The target is a putative Se/S carrier protein-like domain-containing protein from Eubacteriales, or possibly one domain of it.

Target sequence: MSYMEEYGLIAFSSRQHAIHFSDILKLAGCPVQLVSTPREISLGCGLSIKFPITLTSKVMKVYERYKHPITGFYHIRRIGNRTQIMRIPC

Starting nanobody (VHH): EVQLVESGGGVVQPGRSLRLSCAASGFKISDYVMHWVRQAPGKGLEWIGNISPLGITDYNPSLKSLVTISRDDSTNTLYLQMNSLRAEDTAIYYCAREDIDTFELDYWGKGTLVTVSS

Modelled complex:
Amino acid sequence: MSYMEEYGLIAFSSRQHAIHFSDILKLAGCPVQLVSTPREISLGCGLSIKFPITLTSKVMKVYERYKHPITGFYHIRRIGNRTQIMRIPC
Amino acid sequence: EVQLVESGGGVVQPGRSLRLSCAASGFKISDYVMHWVRQAPGKGLEWIGNISPLGITDYNPSLKSLVTISRDDSTNTLYLQMNSLRAEDTAIYYCAREDIDTFELDYWGKGTLVTVSS
Repeated sequence: MSYMEEYGLIAFSSRQHAIHFSDILKLAGCPVQLVSTPREISLGCGLSIKFPITLTSKVMKVYERYKHPITGFYHIRRIGNRTQIMRIPC
Repeated sequence: EVQLVESGGGVVQPGRSLRLSCAASGFKISDYVMHWVRQAPGKGLEWIGNISPLGITDYNPSLKSLVTISRDDSTNTLYLQMNSLRAEDTAIYYCAREDIDTFELDYWGKGTLVTVSS
């Protein structure tokens, strides 16, 4: 079977906003990770929040209330060495 | 243990200003939307306003010109500045924390009484 990974990602231009929002999501019970923004999304240095795709609605709900500045919301699917990126309207 | 303690209430003359404090412990106020709510004698709860983790404030439109919410993250303290006080501002003033998950007000202080009287 091909390796497949699927996850949600919130990309930020501000490192401080990424760190702060990740702390807030952890307080809300969301097991999130800070990761480097994938090159497919941004060529510069950037910080993103990786979250389980099953928590997308909860993460979006918190984001809609708190409105930390982000560059985008994404679902990422990695199948072997290929990457699919779907930008989520928010 | 999450605690909120309001202070600064008392008897004030109409037209004066008053600043209320809300000391928070057990959590960082900069991680939560924090609210001020009041209850006049014999009346229901009236929302005054809130301050977001980013420091953005939102106010009850009927009170907007009379109140200012701020916080000091270094002392973990929320403030309510009230100006041009009127007899109708007599109330118990509460600070409250908004739950990140449910958005309901999950923790409240015991309140501080403000009496606006000659």

Numbering is sequential along each chain, not by an antibody scheme. The site on the target spans two helical stretches, one bearing H20, D23, I24, L27 and A28, the other K58, K61, V62, R65 and Y66, followed by a loop containing H68. The binder meets it with CDR1 (positions 30 to 33), CDR2 (53 and 54) and CDR3 (98 to 103).

Each round mutates the reference, meaning the best binder design so far. All structures and outcomes here are computed predictions, untested by experiment.

## Round 1: E98D and I100Y

E98D with I100Y gives a much poorer predicted binder. In the reference, E98 forms a salt bridge with target R65, while I100 nestles among target I24, L27, A28, V62 and Y66. The variant cannot be placed reliably, so its contacts are unknown.

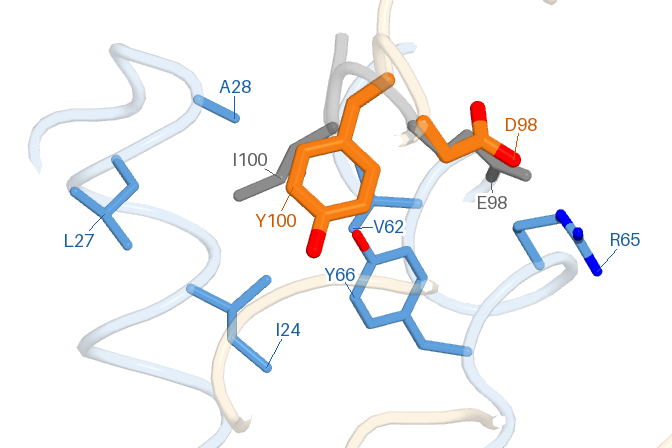
E98D and I100Y overlaid on the reference pose near target I24, L27, R65 and Y66, with old side chains gray, new ones orange and target residues blue. These views use one predicted model apiece and draw its polar contacts as dashes; the description keeps to bonds found in a majority of the models.

## Round 2: E98D

E98D alone is predicted to be severely damaging, again leaving no dependable binding mode. Aspartate keeps the charge but is one carbon shorter, so it may struggle to reach target R65 from the same backbone position.

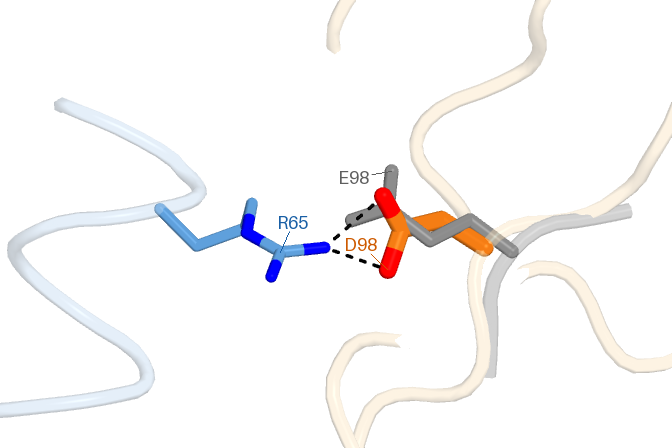
E98D beside target R65.

## Round 3: E98M and I100D

With E98M and I100D, the modelled interface deteriorates sharply, and the binder's placement is uncertain. Methionine cannot form the salt bridge to target R65, and aspartate brings a charge to a hydrophobic patch. Either could be costly.

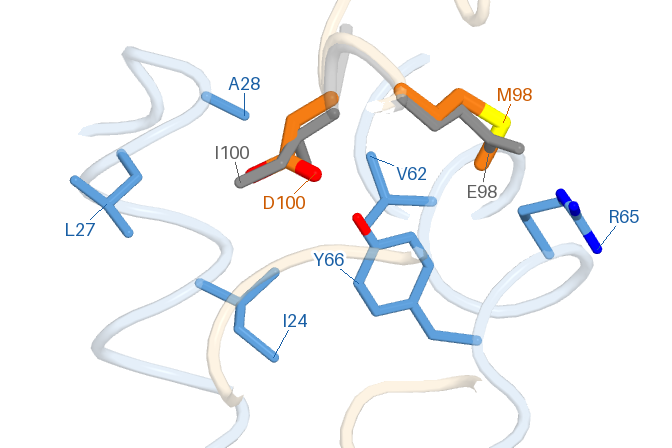
E98M and I100D overlaid on the reference pose near target I24, L27, R65 and Y66.

## Round 4: P53I

P53I is expected to reduce affinity greatly. The proline rests against target I24 and Y66, whereas the variant yields no trustworthy complex. Isoleucine is also hydrophobic, which suggests that proline's compact ring or its restraint on CDR2 is what counts.

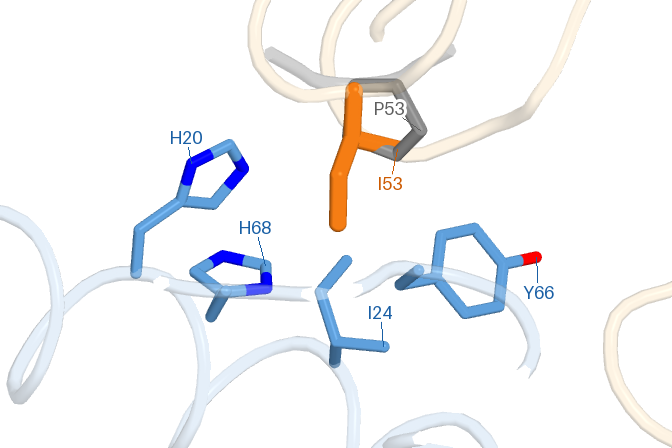
P53I among target H20, I24, Y66 and H68.

## Round 5: I100T

The I100T variant is a poorer predicted binder. Threonine still touches target L27 and A28 and hydrogen bonds to their backbone, but gives up I24, V62 and Y66. The polar bonds apparently do not repay the lost hydrophobic contact.

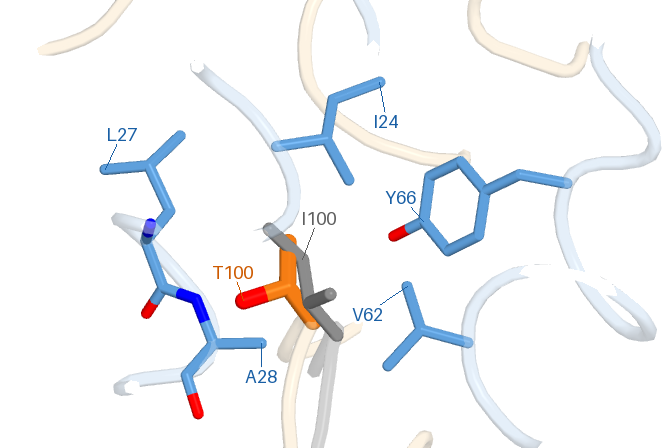
I100T facing target I24, L27, A28, V62 and Y66.

## Round 6: V33F

V33F improves the modelled interface. Valine in this CDR1 position reaches only target Y66, while phenylalanine lies against R65 as well. Its broad ring probably suits both the tyrosine and the long arginine side chain. This variant replaces the starting design as the reference.

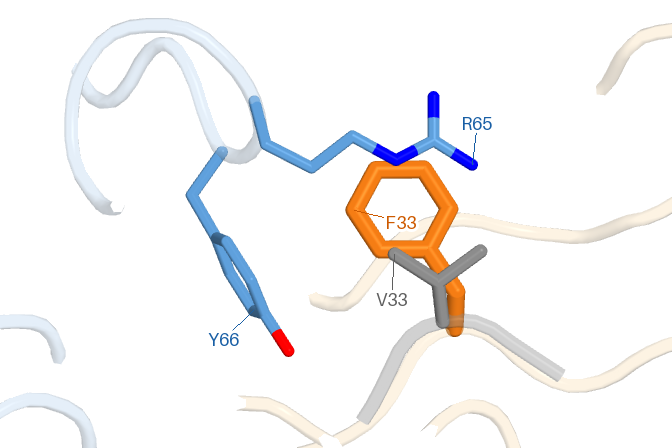
V33F next to target R65 and Y66.

## Round 7: S30R and F103E

Together, S30R and F103E are predicted to be advantageous. R30 keeps the backbone hydrogen bond to target H20 and also leans on that residue. E103 stays against target R65 but loses the phenylalanine's contact with K61. An acid may suit these basic surroundings, although no new salt bridge appears and neither mutation can be credited alone. Both are carried forward.

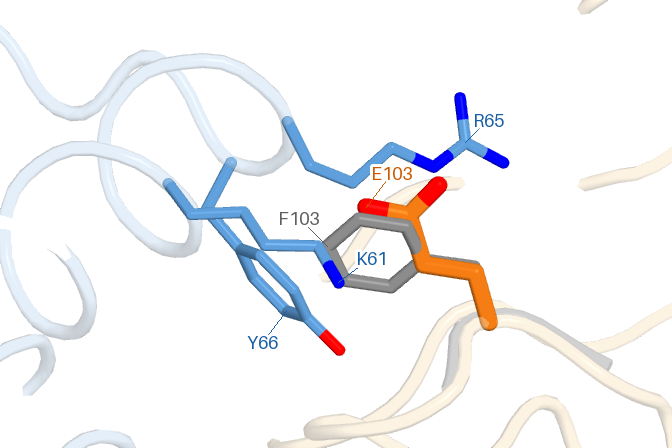
F103E near target K61, R65 and Y66.

## Round 8: E98D and D101S

Combining E98D with D101S is expected to reduce affinity substantially. D98 retains the salt bridge to target R65 and hydrogen bonds to Y66, while S101 loses the bridge to K58. The binder shifts: its E103 now pairs with target K58, and F33 and L54 gain contacts, but R30 and D31 lose their hydrogen bonds to target H20. The shorter acid may hold its partner only at the expense of the wider fit.

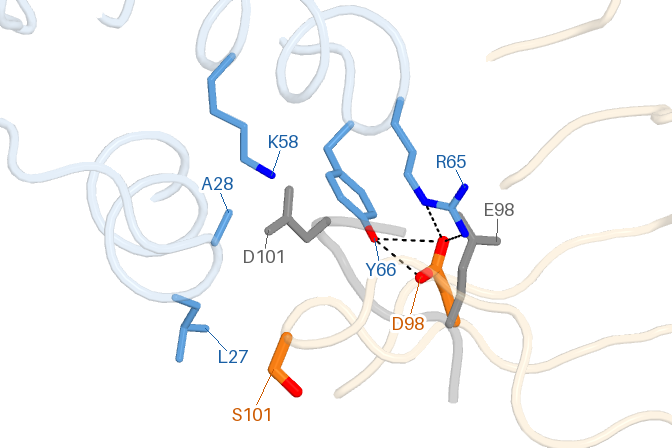
E98D and D101S with target L27, K58, R65 and Y66.

## Round 9: P53H and I100F

P53H plus I100F makes a far poorer predicted binder, with no reliable docking. Both original residues touch target I24 and Y66, so larger rings could crowd this shared surface.

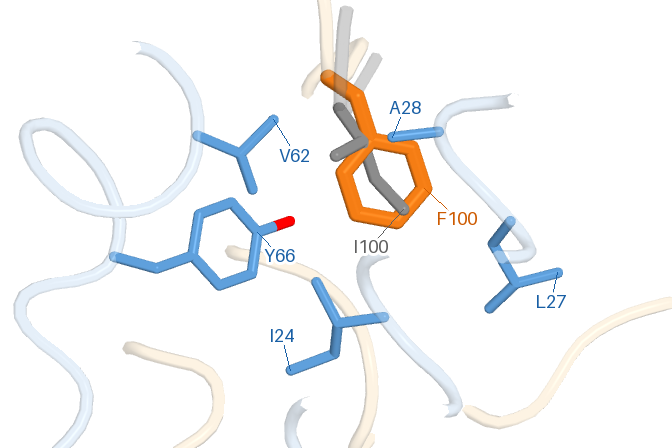
I100F amid target I24, L27, A28, V62 and Y66.

## Round 10: D31Y and L54N

The pair D31Y and L54N is predicted to be strongly damaging. Y31 trades the aspartate's hydrogen bond to target H20 for one to D23 and spreads over H20, D23, I24 and L27. N54 keeps the leucine's contact with target H68 and adds a hydrogen bond. These contacts do not explain the loss.

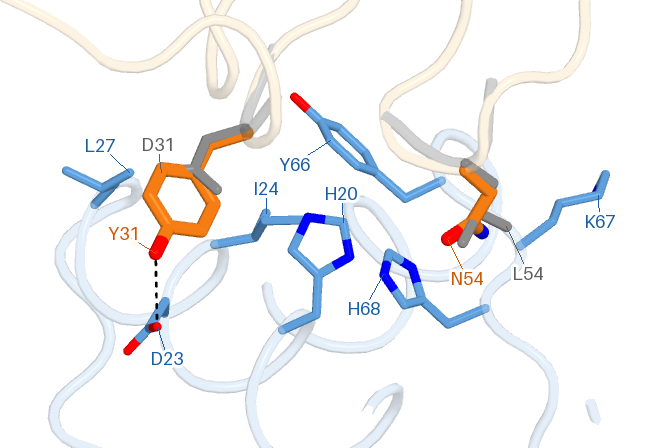
D31Y and L54N with target H20, D23, I24, L27 and H68.

## Round 11: R30I and Y32M

The modelled interface deteriorates markedly with R30I and Y32M. I30 preserves the backbone bond to target H20 but no longer rests on it. M32 abandons the tyrosine's contact with target L27 and only grazes Y66. Binder I100 also loses target I24, so Y32 may help support the neighbouring packing.

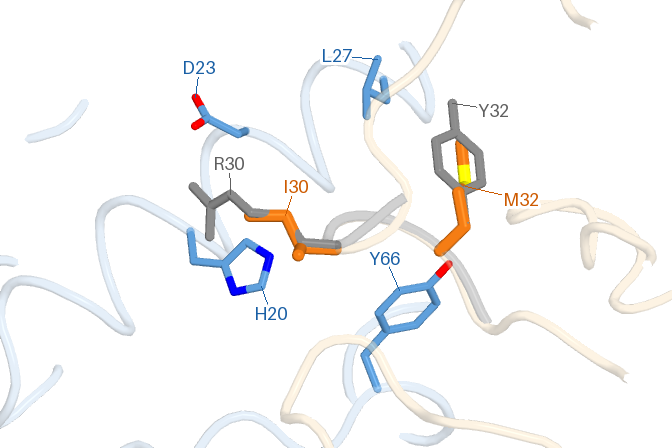
R30I and Y32M near target H20, D23, L27 and Y66.

## Round 12: I100F and D101I

I100F with D101I is expected to reduce affinity. F100 covers much of the isoleucine's patch but misses target V62. I101 touches target K58 and makes a backbone hydrogen bond with K61, but the salt bridge is gone. Binder Y32 also leaves target L27. Both altered shape and lost charge pairing may contribute.

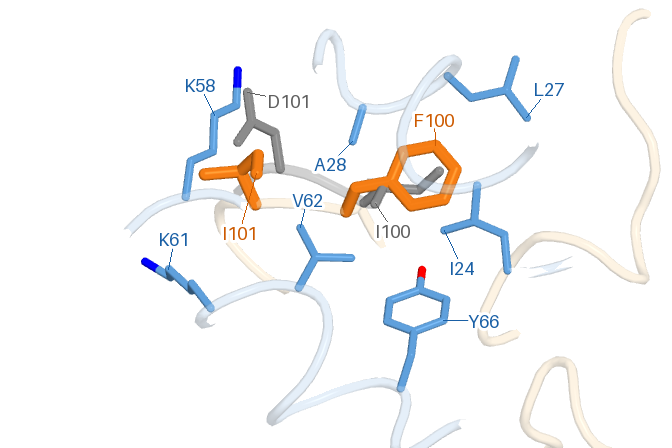
I100F and D101I with target L27, K58, K61, V62 and Y66.

## Round 13: D31Y and D101E

D31Y with D101E is expected to enhance affinity. Where D31 met only target H20 and L27, Y31 also covers D23 and I24 and hydrogen bonds to D23. The longer E101 keeps the salt bridge to target K58 and settles against both K58 and A28. Their contributions cannot be separated, and both enter the reference. Since Y31 makes the same contacts in round 10, L54N is the likelier cause of that setback.

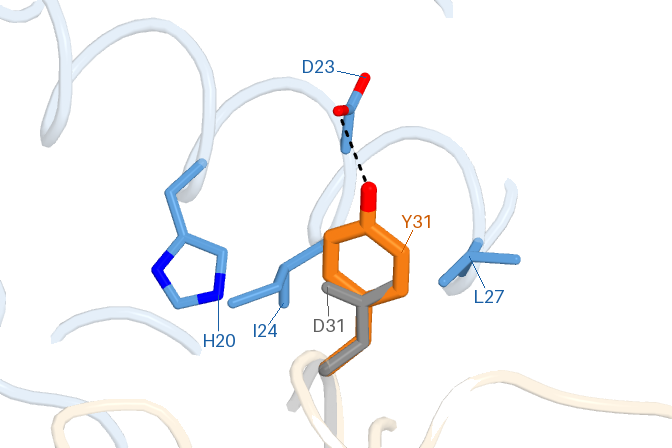
D31Y against target H20, D23, I24 and L27.

## Round 14: R30K and Y31W

R30K and Y31W produce a poorer predicted binder. K30 maintains the backbone bond to target H20. W31 keeps target I24 and L27 but loses H20 and D23, and binder Y32 slips off L27. Tryptophan seems unable to match tyrosine's combination of ring and well-placed hydroxyl.

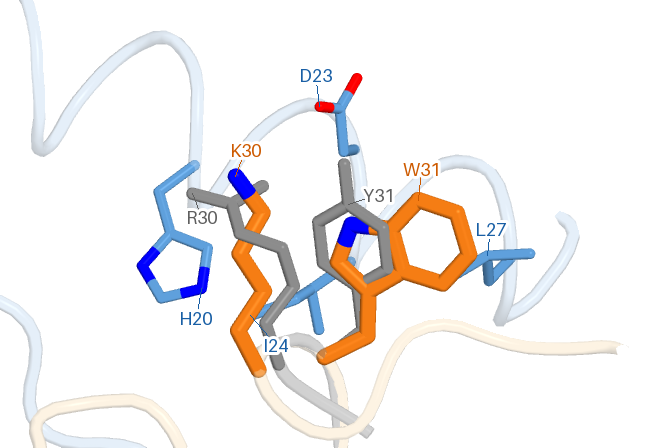
R30K and Y31W beside target H20, D23, I24 and L27.

## Round 15: L54H and I100L

With L54H and I100L, the modelled interface deteriorates severely. H54 adds a hydrogen bond to target H68 and a contact with H20, but L100 retains only L27 and Y66 of the hydrophobic patch. Binder Y32 again loses target L27. Leucine matches isoleucine in size, so branching probably matters here, though H54 may share the blame.

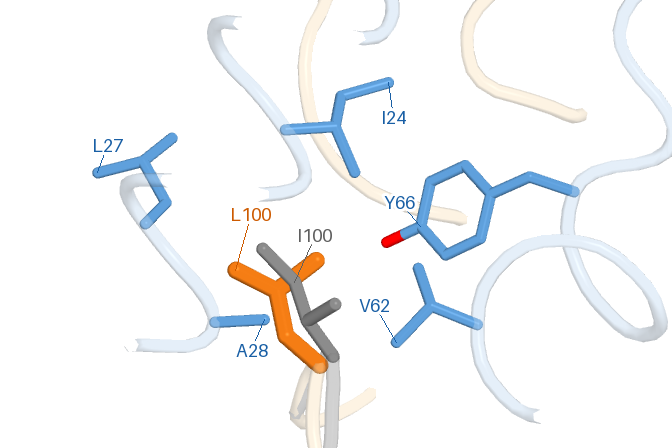
I100L facing target I24, L27, A28, V62 and Y66.

## Round 16: R30Q and P53L

R30Q with P53L is predicted to be highly damaging, and no credible pose emerges. The backbone bond from position 30 survives other substitutions, so suspicion falls on removing the proline from target I24 and Y66, as in round 4.

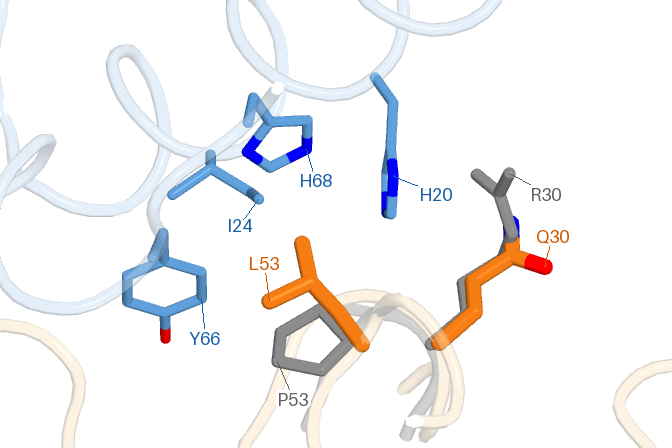
R30Q and P53L near target H20, I24, Y66 and H68.

## Round 17: I100L and E103G

Pairing I100L with E103G is expected to reduce affinity. Leucine again misses target I24, A28 and V62, and glycine has no side chain to lay against R65. Binder Y32 loses target L27, and a new backbone hydrogen bond between binder Y31 and target Y66 apparently fails to compensate.

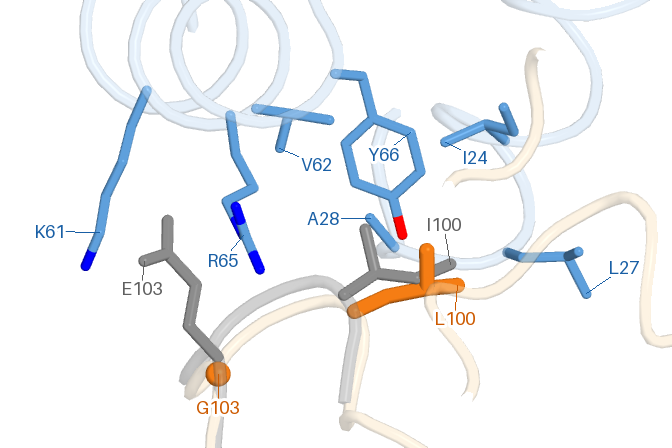
I100L and E103G with target I24, L27, V62, R65 and Y66.

## Round 18: H35F and E103W

The variant carrying H35F and E103W is a poorer predicted binder. Position 35 only brushes target R65 with either residue. W103 adds target K61 to the R65 contact, and binder Y31 gains a backbone bond with target Y66. The contacts offer no clear cause, though losing an acid near basic residues or disturbing the binder around position 35 might matter.

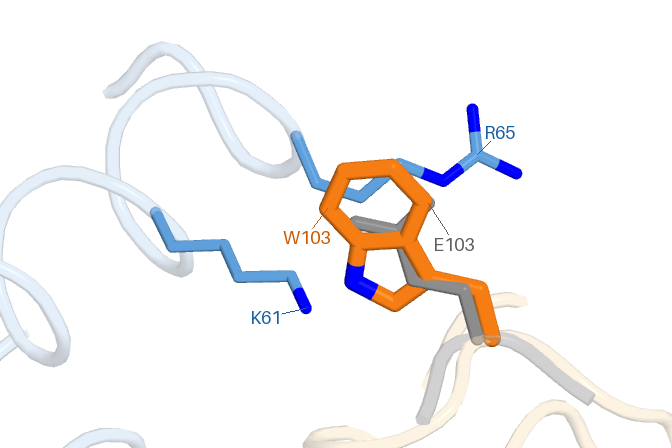
E103W beside target K61 and R65.

## Round 19: L54Y

L54Y is predicted to be very damaging. Tyrosine stays on target H68, hydrogen bonds to it and reaches H20, while binder Y31 gains a backbone bond with target Y66. However, binder P53 loses target I24, suggesting that the larger ring displaces its neighbour.

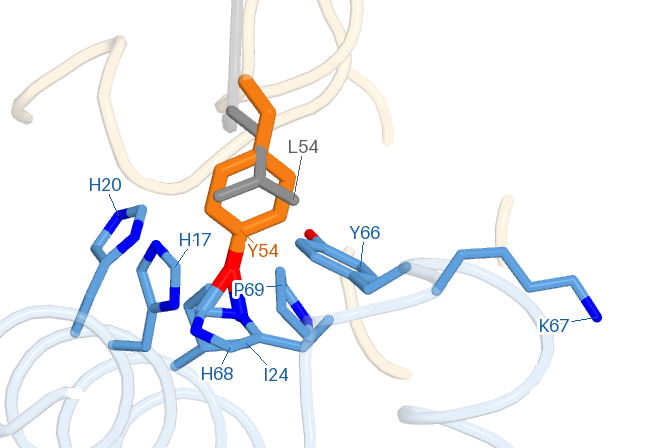
L54Y among target H17, H20, I24, Y66 and H68.

## What the target wants

The best design is the reference from round 13, a far better predicted binder than the start, with a confidently modelled interface. It carries S30R, D31Y, V33F, D101E and F103E.

Final sequence: EVQLVESGGGVVQPGRSLRLSCAASGFKIRYYFMHWVRQAPGKGLEWIGNISPLGITDYNPSLKSLVTISRDDSTNTLYLQMNSLRAEDTAIYYCAREDIETEELDYWGKGTLVTVSS

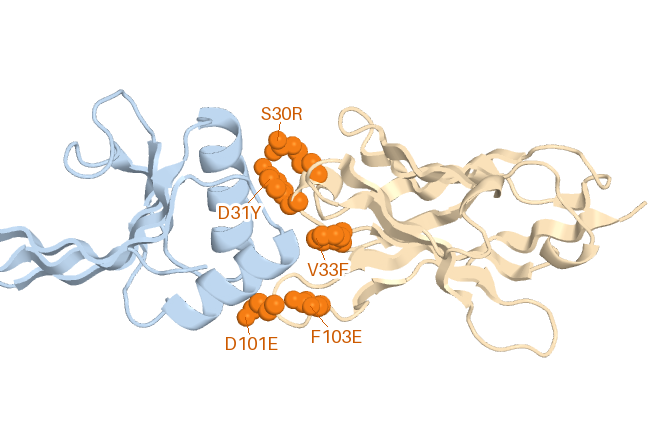
The final complex, with the target pale blue, the binder pale orange and side chains that differ from the start as orange spheres.

The predictions favor a closely fitted hydrophobic centre: binder I100 in the patch formed by target I24, L27, A28, V62 and Y66, with binder P53 beside it and L54 against target H68. Around this they favor aromatic CDR1 residues, with Y31 reaching target D23, Y32 on L27, and F33 on R65 and Y66. Of the retained mutations, only V33F shows its benefit in isolation.

Toward the target's basic helix, the preferred CDR3 is acidic, with E98 paired to target R65, E101 paired to K58, and E103 lying against R65. Binder position 30 bonds through the backbone, so its side-chain preference is less certain.

The predictions argue against shortening E98, replacing P53, reshaping I100, removing the charge at 101, or putting polar or aromatic residues at 54. Extra hydrogen bonds are no guarantee of improvement, especially when hydrophobic fit is lost along the way.